The target is a carrier domain-containing protein from Paenibacillus, and the sequence here may represent just one domain of it. The site is a helical face where hydrophobic side chains lie among charged ones, together with a neighbouring acidic loop. The binder is a nanobody of 118 residues. All structures and outcomes described here are computed rather than measured.

Target sequence: MDAVNKIADVIVIKVKQLLEFQEDIDLDEDLIALGLNSMDLMALSVDLEDIFNIDFKPEELLFKNFSSIRKLSGLIEKKMNG

Starting nanobody: EVQLVESGGGLVQPGGSLRLSCAASDYTLDSLVMGWYRQAPGKGREFVAAILRDGDTIYADSVKGRFTISRDNSKNTVYLQMNSLRAEDTAVYYCAAIEVGGTVHIYWGQGTQVTVSS

The predicted pose of the binder on its target:
Amino acid sequence: MDAVNKIADVIVIKVKQLLEFQEDIDLDEDLIALGLNSMDLMALSVDLEDIFNIDFKPEELLFKNFSSIRKLSGLIEKKMNG
Amino acid sequence: EVQLVESGGGLVQPGGSLRLSCAASDYTLDSLVMGWYRQAPGKGREFVAAILRDGDTIYADSVKGRFTISRDNSKNTVYLQMNSLRAEDTAVYYCAAIEVGGTVHIYWGQGTQVTVSS
């Protein structure tokens, strides 16, 4: 399984766990509207840094980067390739 | 379309063990993220464990070290081995199959009751 599939799998599990949201989600669904707050963002960032062995820069810890599964997946792909 | 049937629930004493099974109708089981969720009376459905497409596992903190998720592709079955059971583990346990694509789609089983009581 390639890294893109792994990133998506992890994000889906972690987002659904944090939001306690068990319905279908489009990859572009607005996670902030579903209840993602600043504490969730920070908890999620720590988990993702550990899982993928990456370090988010302070300027990357923004709601706009964490606002959908697609955006967060893209950021992690970029971090892992950079 | 994935069809999921859970089994293995029951009544067990604190400290006991149970193994839940989830049989899937889809022979591409390793193409899905498989998981277990649970719902206690009057509470929301909470994450328990998942096995990812590459075989890696994720556990909720409350069950880590006590529960083990596994997959047998030859039997198209996912298992949840539950050890050192506690009263707070009492819930209906649901198997979930998660298809990750343009939409993240979840298939749910009907659930199996686990009751931990003296």

Numbering runs sequentially along each chain and follows no antibody scheme. In the starting model, the nanobody's V33, F47, A50 and I58 gather around target I13. Its CDR2 loop supplies salt bridges, from R53 to target D9 and from D54 and D56 to target K6. CDR3 runs alongside the target's loop, where binder G102 and V104 form backbone hydrogen bonds with L27 and I25. Each trial alters the best design so far, called the reference, and is compared with it.

The first trial assesses L52F in CDR2 with G101D in CDR3; the binder is predicted to fall far short of the reference. L52 rests against target K6 and D9, while G101 only grazes target L27. The variant has no reliable placement, so its contacts are unknown. A rigid ring may crowd the helix, or the added carboxylate may be unwelcome near the acidic loop.

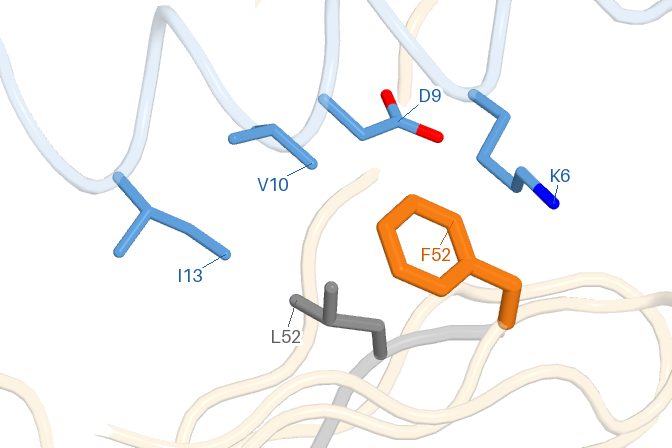
L52F is shown with target K6, D9, V10 and I13, with the old side chain gray, the new one orange and the target's residues blue. The close-ups each come from a single predicted structure, whose polar contacts are dashed; a bond that most other predictions lack is treated as absent in the text.

With D56N and I58P, both in CDR2, predicted binding is greatly weakened relative to the reference. Asparagine lacks the charge that pairs D56 with target K6. Proline replaces a side chain lying against target I13 and also constrains the backbone. Either change could explain why no dependable binding arrangement emerges.

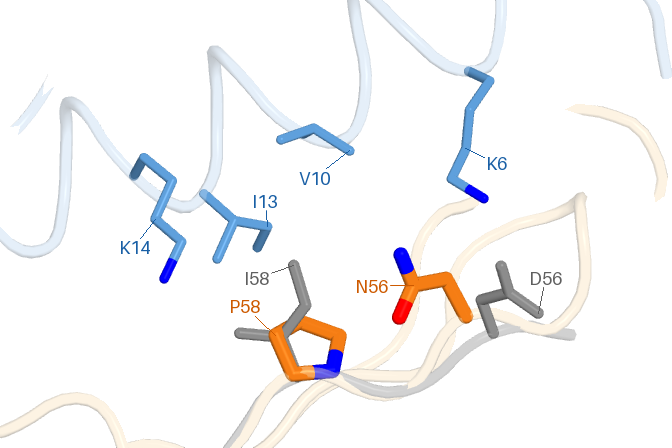
I58P and D56N are laid onto the reference pose beside target K6, V10, I13 and K14.

The binding call for I58M in CDR2 and H105K in CDR3 is a predicted gain. Where isoleucine meets only target I13, the longer, flexible methionine also reaches V10 and K14. K105 stays against target D24, losing histidine's hydrogen bond but bringing a complementary charge. Elsewhere, binder R45 gains contact with target Q22, and R53 loses its hydrogen bond to the backbone of target N5. Broader coverage of the helix plausibly helps, although neither substitution is tested alone. Both are carried forward in the new reference.

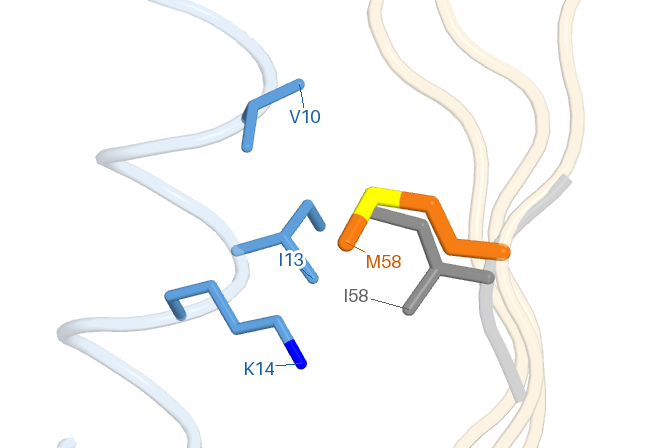
I58M is shown with target V10, I13 and K14.

Assessed with L52H and D54E in CDR2, the binder is predicted to underperform the reference by a wide margin, and its position on the target becomes uncertain. Histidine puts a polar ring where leucine lies against target K6 and D9. Glutamate keeps the charge of D54 but extends its reach, which might misalign the salt bridge to target K6.

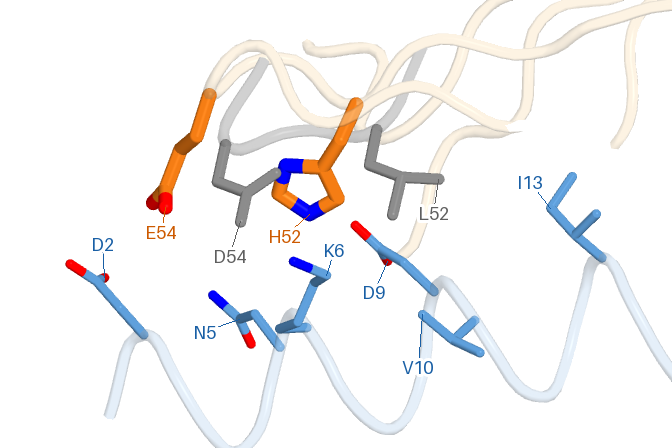
L52H and D54E are laid onto the reference pose beside target D2, N5, K6, D9, V10 and I13.

The CDR3 substitutions V100L and V104S leave computed binding much weaker than that of the reference. Both valines touch target V12, and V104 also lies against target I25 while pairing with its backbone. The variant cannot be placed reliably. Serine could in principle keep the backbone bond, but it gives up nonpolar surface, and leucine's different branching may fit the helix poorly.

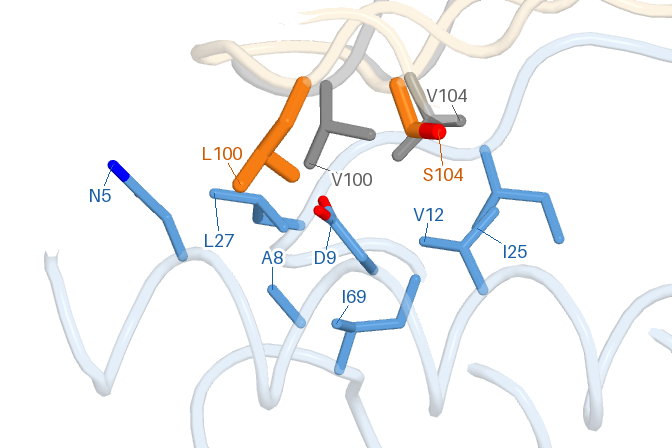
V104S and V100L are shown with target N5, A8, D9, V12, I25, L27 and I69.

For V33Y in CDR1 with I106N in CDR3, the prediction is a large loss. V33 sits against target D9 and I13, where tyrosine may be too bulky. I106 leans on target K16 and makes a backbone hydrogen bond to target D24, and asparagine lacks its beta-branched shape. Without a trustworthy model of the variant complex, both explanations remain tentative.

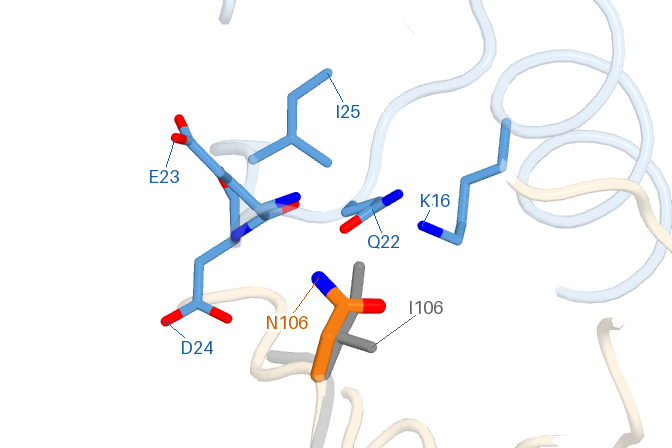
I106N is laid onto the reference pose beside target K16, Q22, E23, D24 and I25.

The next trial assesses G101Y and K105R in CDR3; the binder is predicted to underperform the reference. Tyrosine, for all its size, only brushes target L27, as glycine does. Arginine keeps the contact with target D24 and adds a salt bridge, while binder R45 loses its contact with target Q22. These contacts do not clearly explain the decline, and they show that an added salt bridge need not mean a better design.

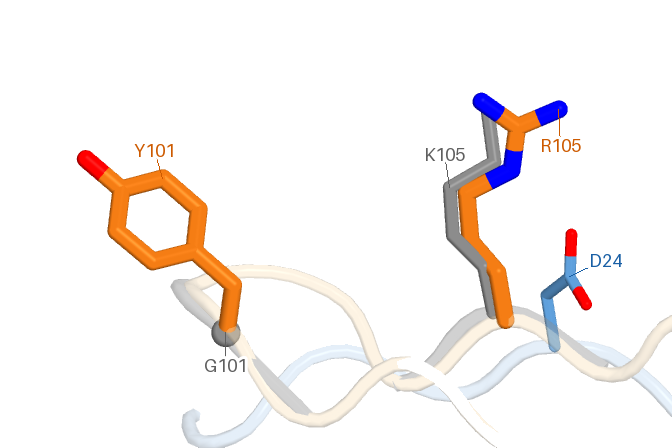
K105R and G101Y are shown with target D24.

With A50G and R53K in CDR2, modelled binding is sharply weakened, and no clear orientation is found. Glycine removes the methyl group that touches target I13. R53 lies along target N5 and holds D9 through both a salt bridge and a backbone hydrogen bond. Lysine preserves the charge, but may be unable to reproduce the geometry of arginine's flat guanidinium group.

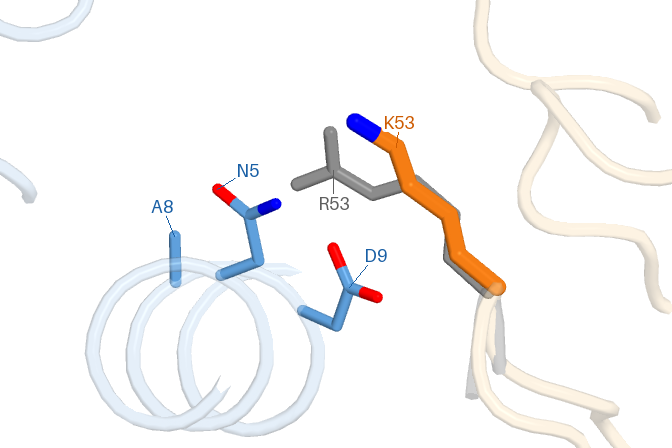
R53K is laid onto the reference pose beside target N5, A8 and D9.

The binding call for D56E in CDR2 and V104W in CDR3 is a large predicted loss, with no credible placement of the variant. Glutamate lengthens the side chain that pairs with target K6. Tryptophan is far larger than the valine nestled against target V12 and I25, and could push the paired backbones apart.

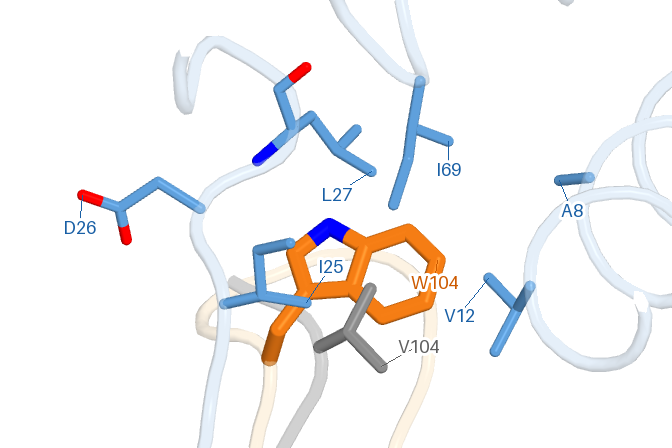
V104W is laid onto the reference pose beside target A8, V12, I25, D26, L27 and I69.

Assessed with L52F in CDR2 and G102H in CDR3, the binder is expected to perform far below the reference, and the complex is again uncertain. Histidine adds a ring where G102 bonds to the backbone of target L27. L52F has now accompanied a large loss with different partners, which suggests, without proving, that phenylalanine fits poorly against target K6 and D9.

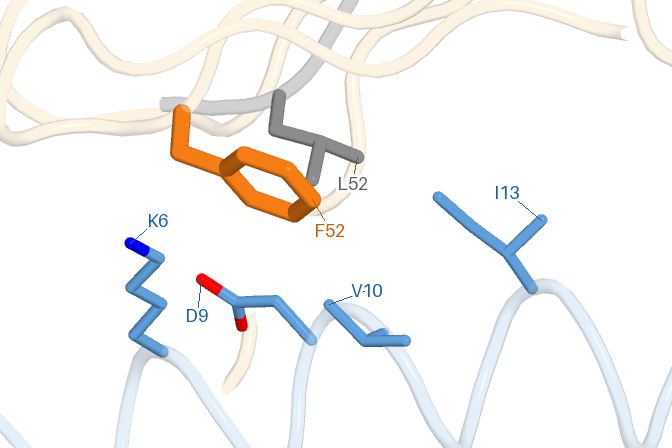
L52F is shown with target K6, D9, V10 and I13.

Combining V33M in CDR1 with D56Y in CDR2 weakens predicted binding relative to the reference. Methionine keeps target D9 and I13 and adds V12. Tyrosine touches target K6 and I51 but cannot form the salt bridge. Nearby, binder L52 loses contact with target K6, and R53 loses its packing and backbone hydrogen bond with target D9. The larger side chains appear to gain surface at the cost of unsettling CDR2.

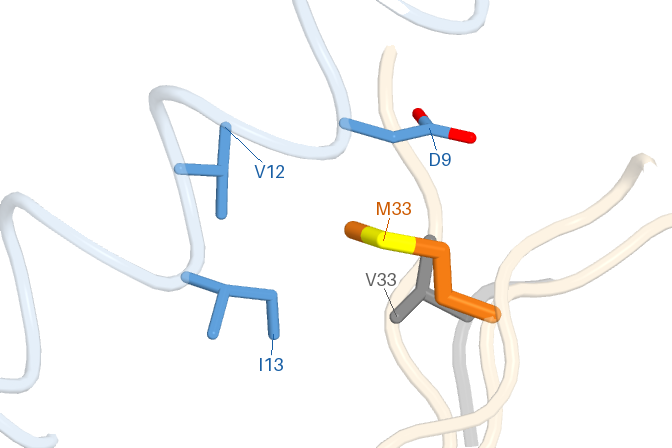
V33M is shown with target D9, V12 and I13.

For I98D and T103I in CDR3, the computed result is a large loss, and the variant finds no convincing fit. I98 lies at the fringe of target V12 and I13, a nonpolar patch where shielding a carboxylate from water would probably be costly. Isoleucine at 103 removes the hydroxyl available for threonine's hydrogen bond to target D26.

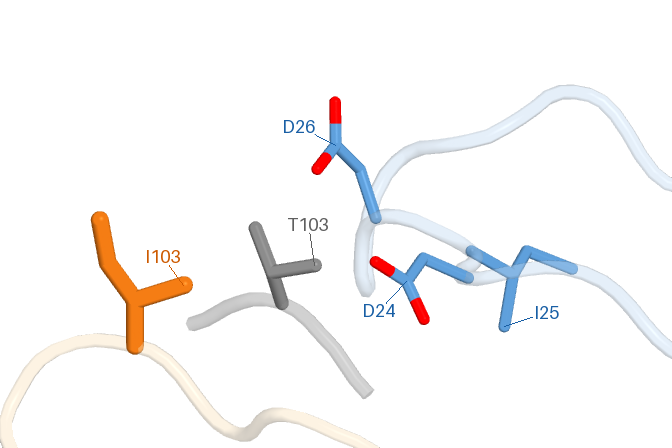
T103I is laid onto the reference pose beside target D24, I25 and D26.

Assessed with M58L in CDR2 and I106T in CDR3, the binder is predicted to perform like the reference. Leucine retains target I13 but gives up V10 and K14. Threonine exchanges packing against target K16 for a hydrogen bond to it, keeping the backbone bond to D24. Binder Y37 replaces R45 against target Q22. The effects may cancel or may each be small, and the reference is unchanged.

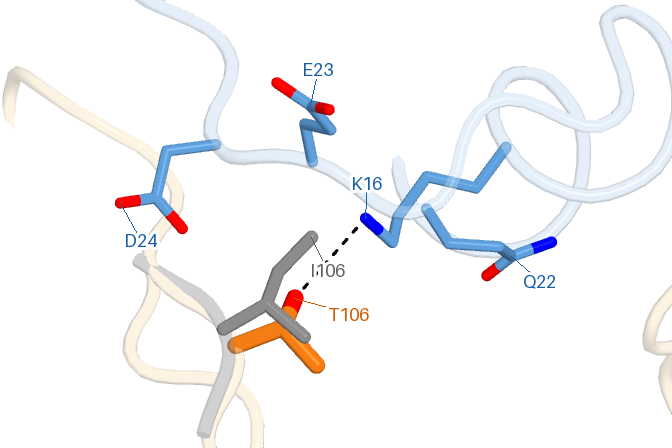
I106T is shown with target K16, Q22, E23 and D24.

With L52E and D56Q in CDR2, predicted binding falls far below that of the reference. Glutamate brings a negative charge to a position beside target D9, while glutamine removes one that pairs with target K6. Repulsion and a lost salt bridge are reasonable suspects, though the model is too uncertain to show the new contacts.

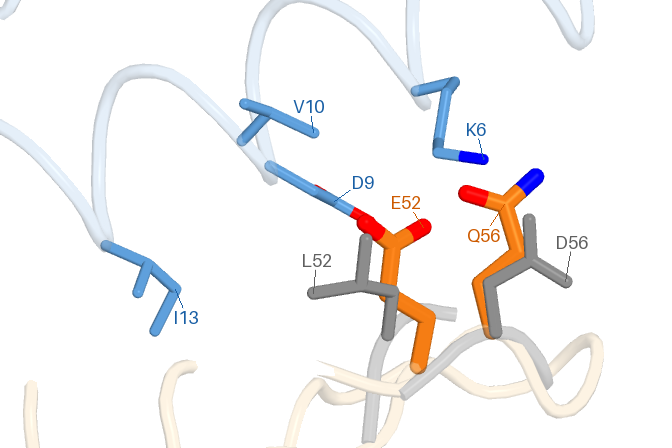
L52E and D56Q are laid onto the reference pose beside target K6, D9, V10 and I13.

The binding call for V100I and I106T in CDR3 is a predicted gain. Isoleucine keeps valine's beta branch and its contact with target V12, while extending to A8 and D9. T106 again hydrogen-bonds to target K16 and, through its backbone, to D24. Binder R53 also recovers its bond to the backbone of target N5. Closer packing and polar pairing may both contribute, since neither substitution is isolated. Both pass into the new reference.

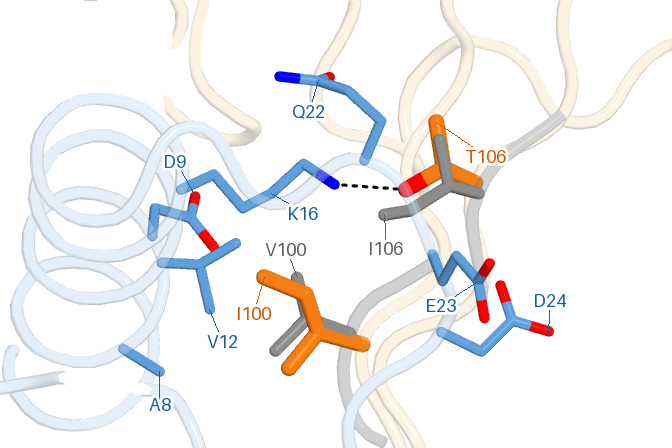
I106T and V100I are shown with target A8, D9, V12, K16, Q22, E23 and D24.

A trial of T28P and D30S in CDR1 gives a binder predicted to perform like the reference. Neither position makes lasting contact with the target before or after substitution, which probably accounts for the tolerance. The pair is not retained.

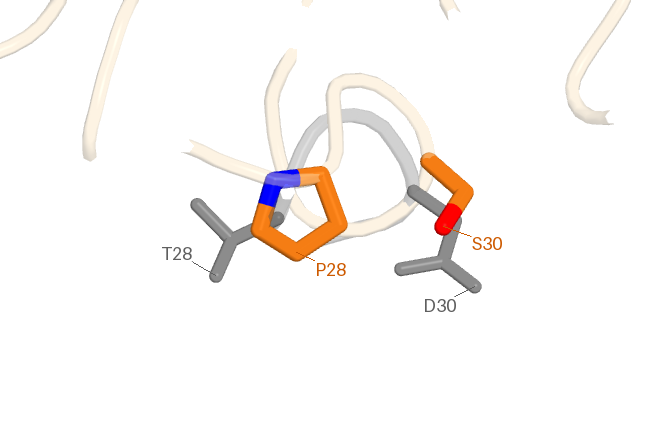
T28P and D30S are shown, with no target residue near enough to be drawn.

With S31E in CDR1 and I98Y in CDR3, modelled binding is essentially unchanged. Position 31 remains without a steady partner. I98 touches target K16 in this reference, and tyrosine spreads onto V12 and I13 as well. Binder W108 gains a hydrogen bond to the backbone of target Q22, while R53 loses its bond to that of N5. The ring seems to be accommodated without net benefit, and the reference stands.

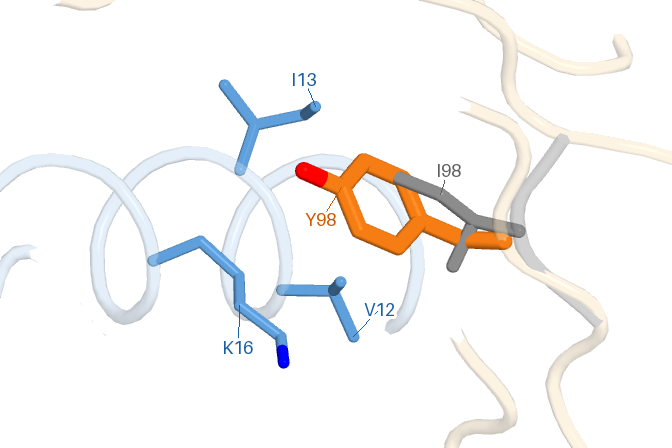
I98Y is shown with target V12, I13 and K16.

For G102D and T103I in CDR3, the prediction is no appreciable change. D102 preserves the backbone bond to target L27 and adds a salt bridge to target R70. I103 rests against target D26 in place of hydrogen-bonding to it. Tolerance of T103I here points to I98D as the likelier cause of the earlier loss, although the new salt bridge could be compensating. Neither substitution is kept.

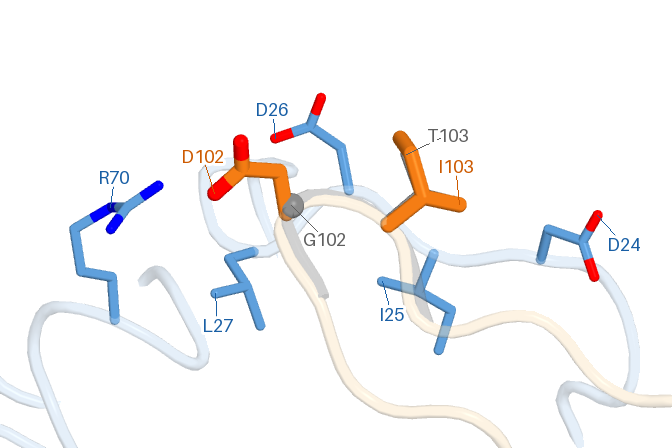
G102D and T103I are shown with target D24, I25, D26, L27 and R70.

The best design overall carries I58M, V100I, H105K and I106T. It is predicted to bind far better than the starting nanobody, with moderate confidence in the modelled interface.

Final nanobody: EVQLVESGGGLVQPGGSLRLSCAASDYTLDSLVMGWYRQAPGKGREFVAAILRDGDTMYADSVKGRFTISRDNSKNTVYLQMNSLRAEDTAVYYCAAIEIGGTVKTYWGQGTQVTVSS

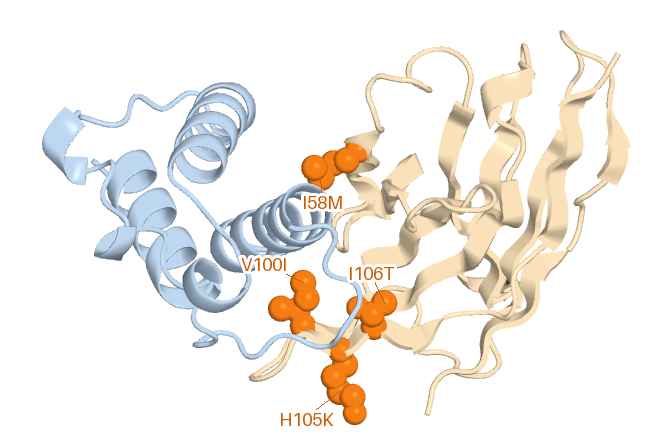
The whole final complex is shown with the target pale blue, the binder pale orange and the side chains that differ from the start as orange spheres.

The predictions favor a binder that covers the helix around target V12 and I13 with closely fitted nonpolar side chains. These are small at binder positions 33 and 50, aromatic at 47, long and flexible at 58, and beta-branched at 100. Around target K6 and D9, they favor the original CDR2 arrangement of leucine at 52, arginine at 53 and aspartates at 54 and 56. Along the acidic loop, they favor backbone hydrogen bonds from binder positions 102, 104 and 106, with a compact valine at 104, lysine at 105 beside target D24, and a threonine at 106 that can bond to target K16.

Because every trial pairs substitutions, preferences at single positions remain inferences. With that caution, the predictions argue against rings or charge at binder position 52, extra bulk at 33, proline at 58, an acid at 98, and a small polar or very large residue at 104. Even replacements that conserve charge at 53, 54 and 56 appear only in much poorer designs. Positions 28, 30, 31, 102 and 103 allow some variation without evident reward. Added contacts look most useful when the CDR2 salt bridges and the CDR3 backbone pairing stay in place.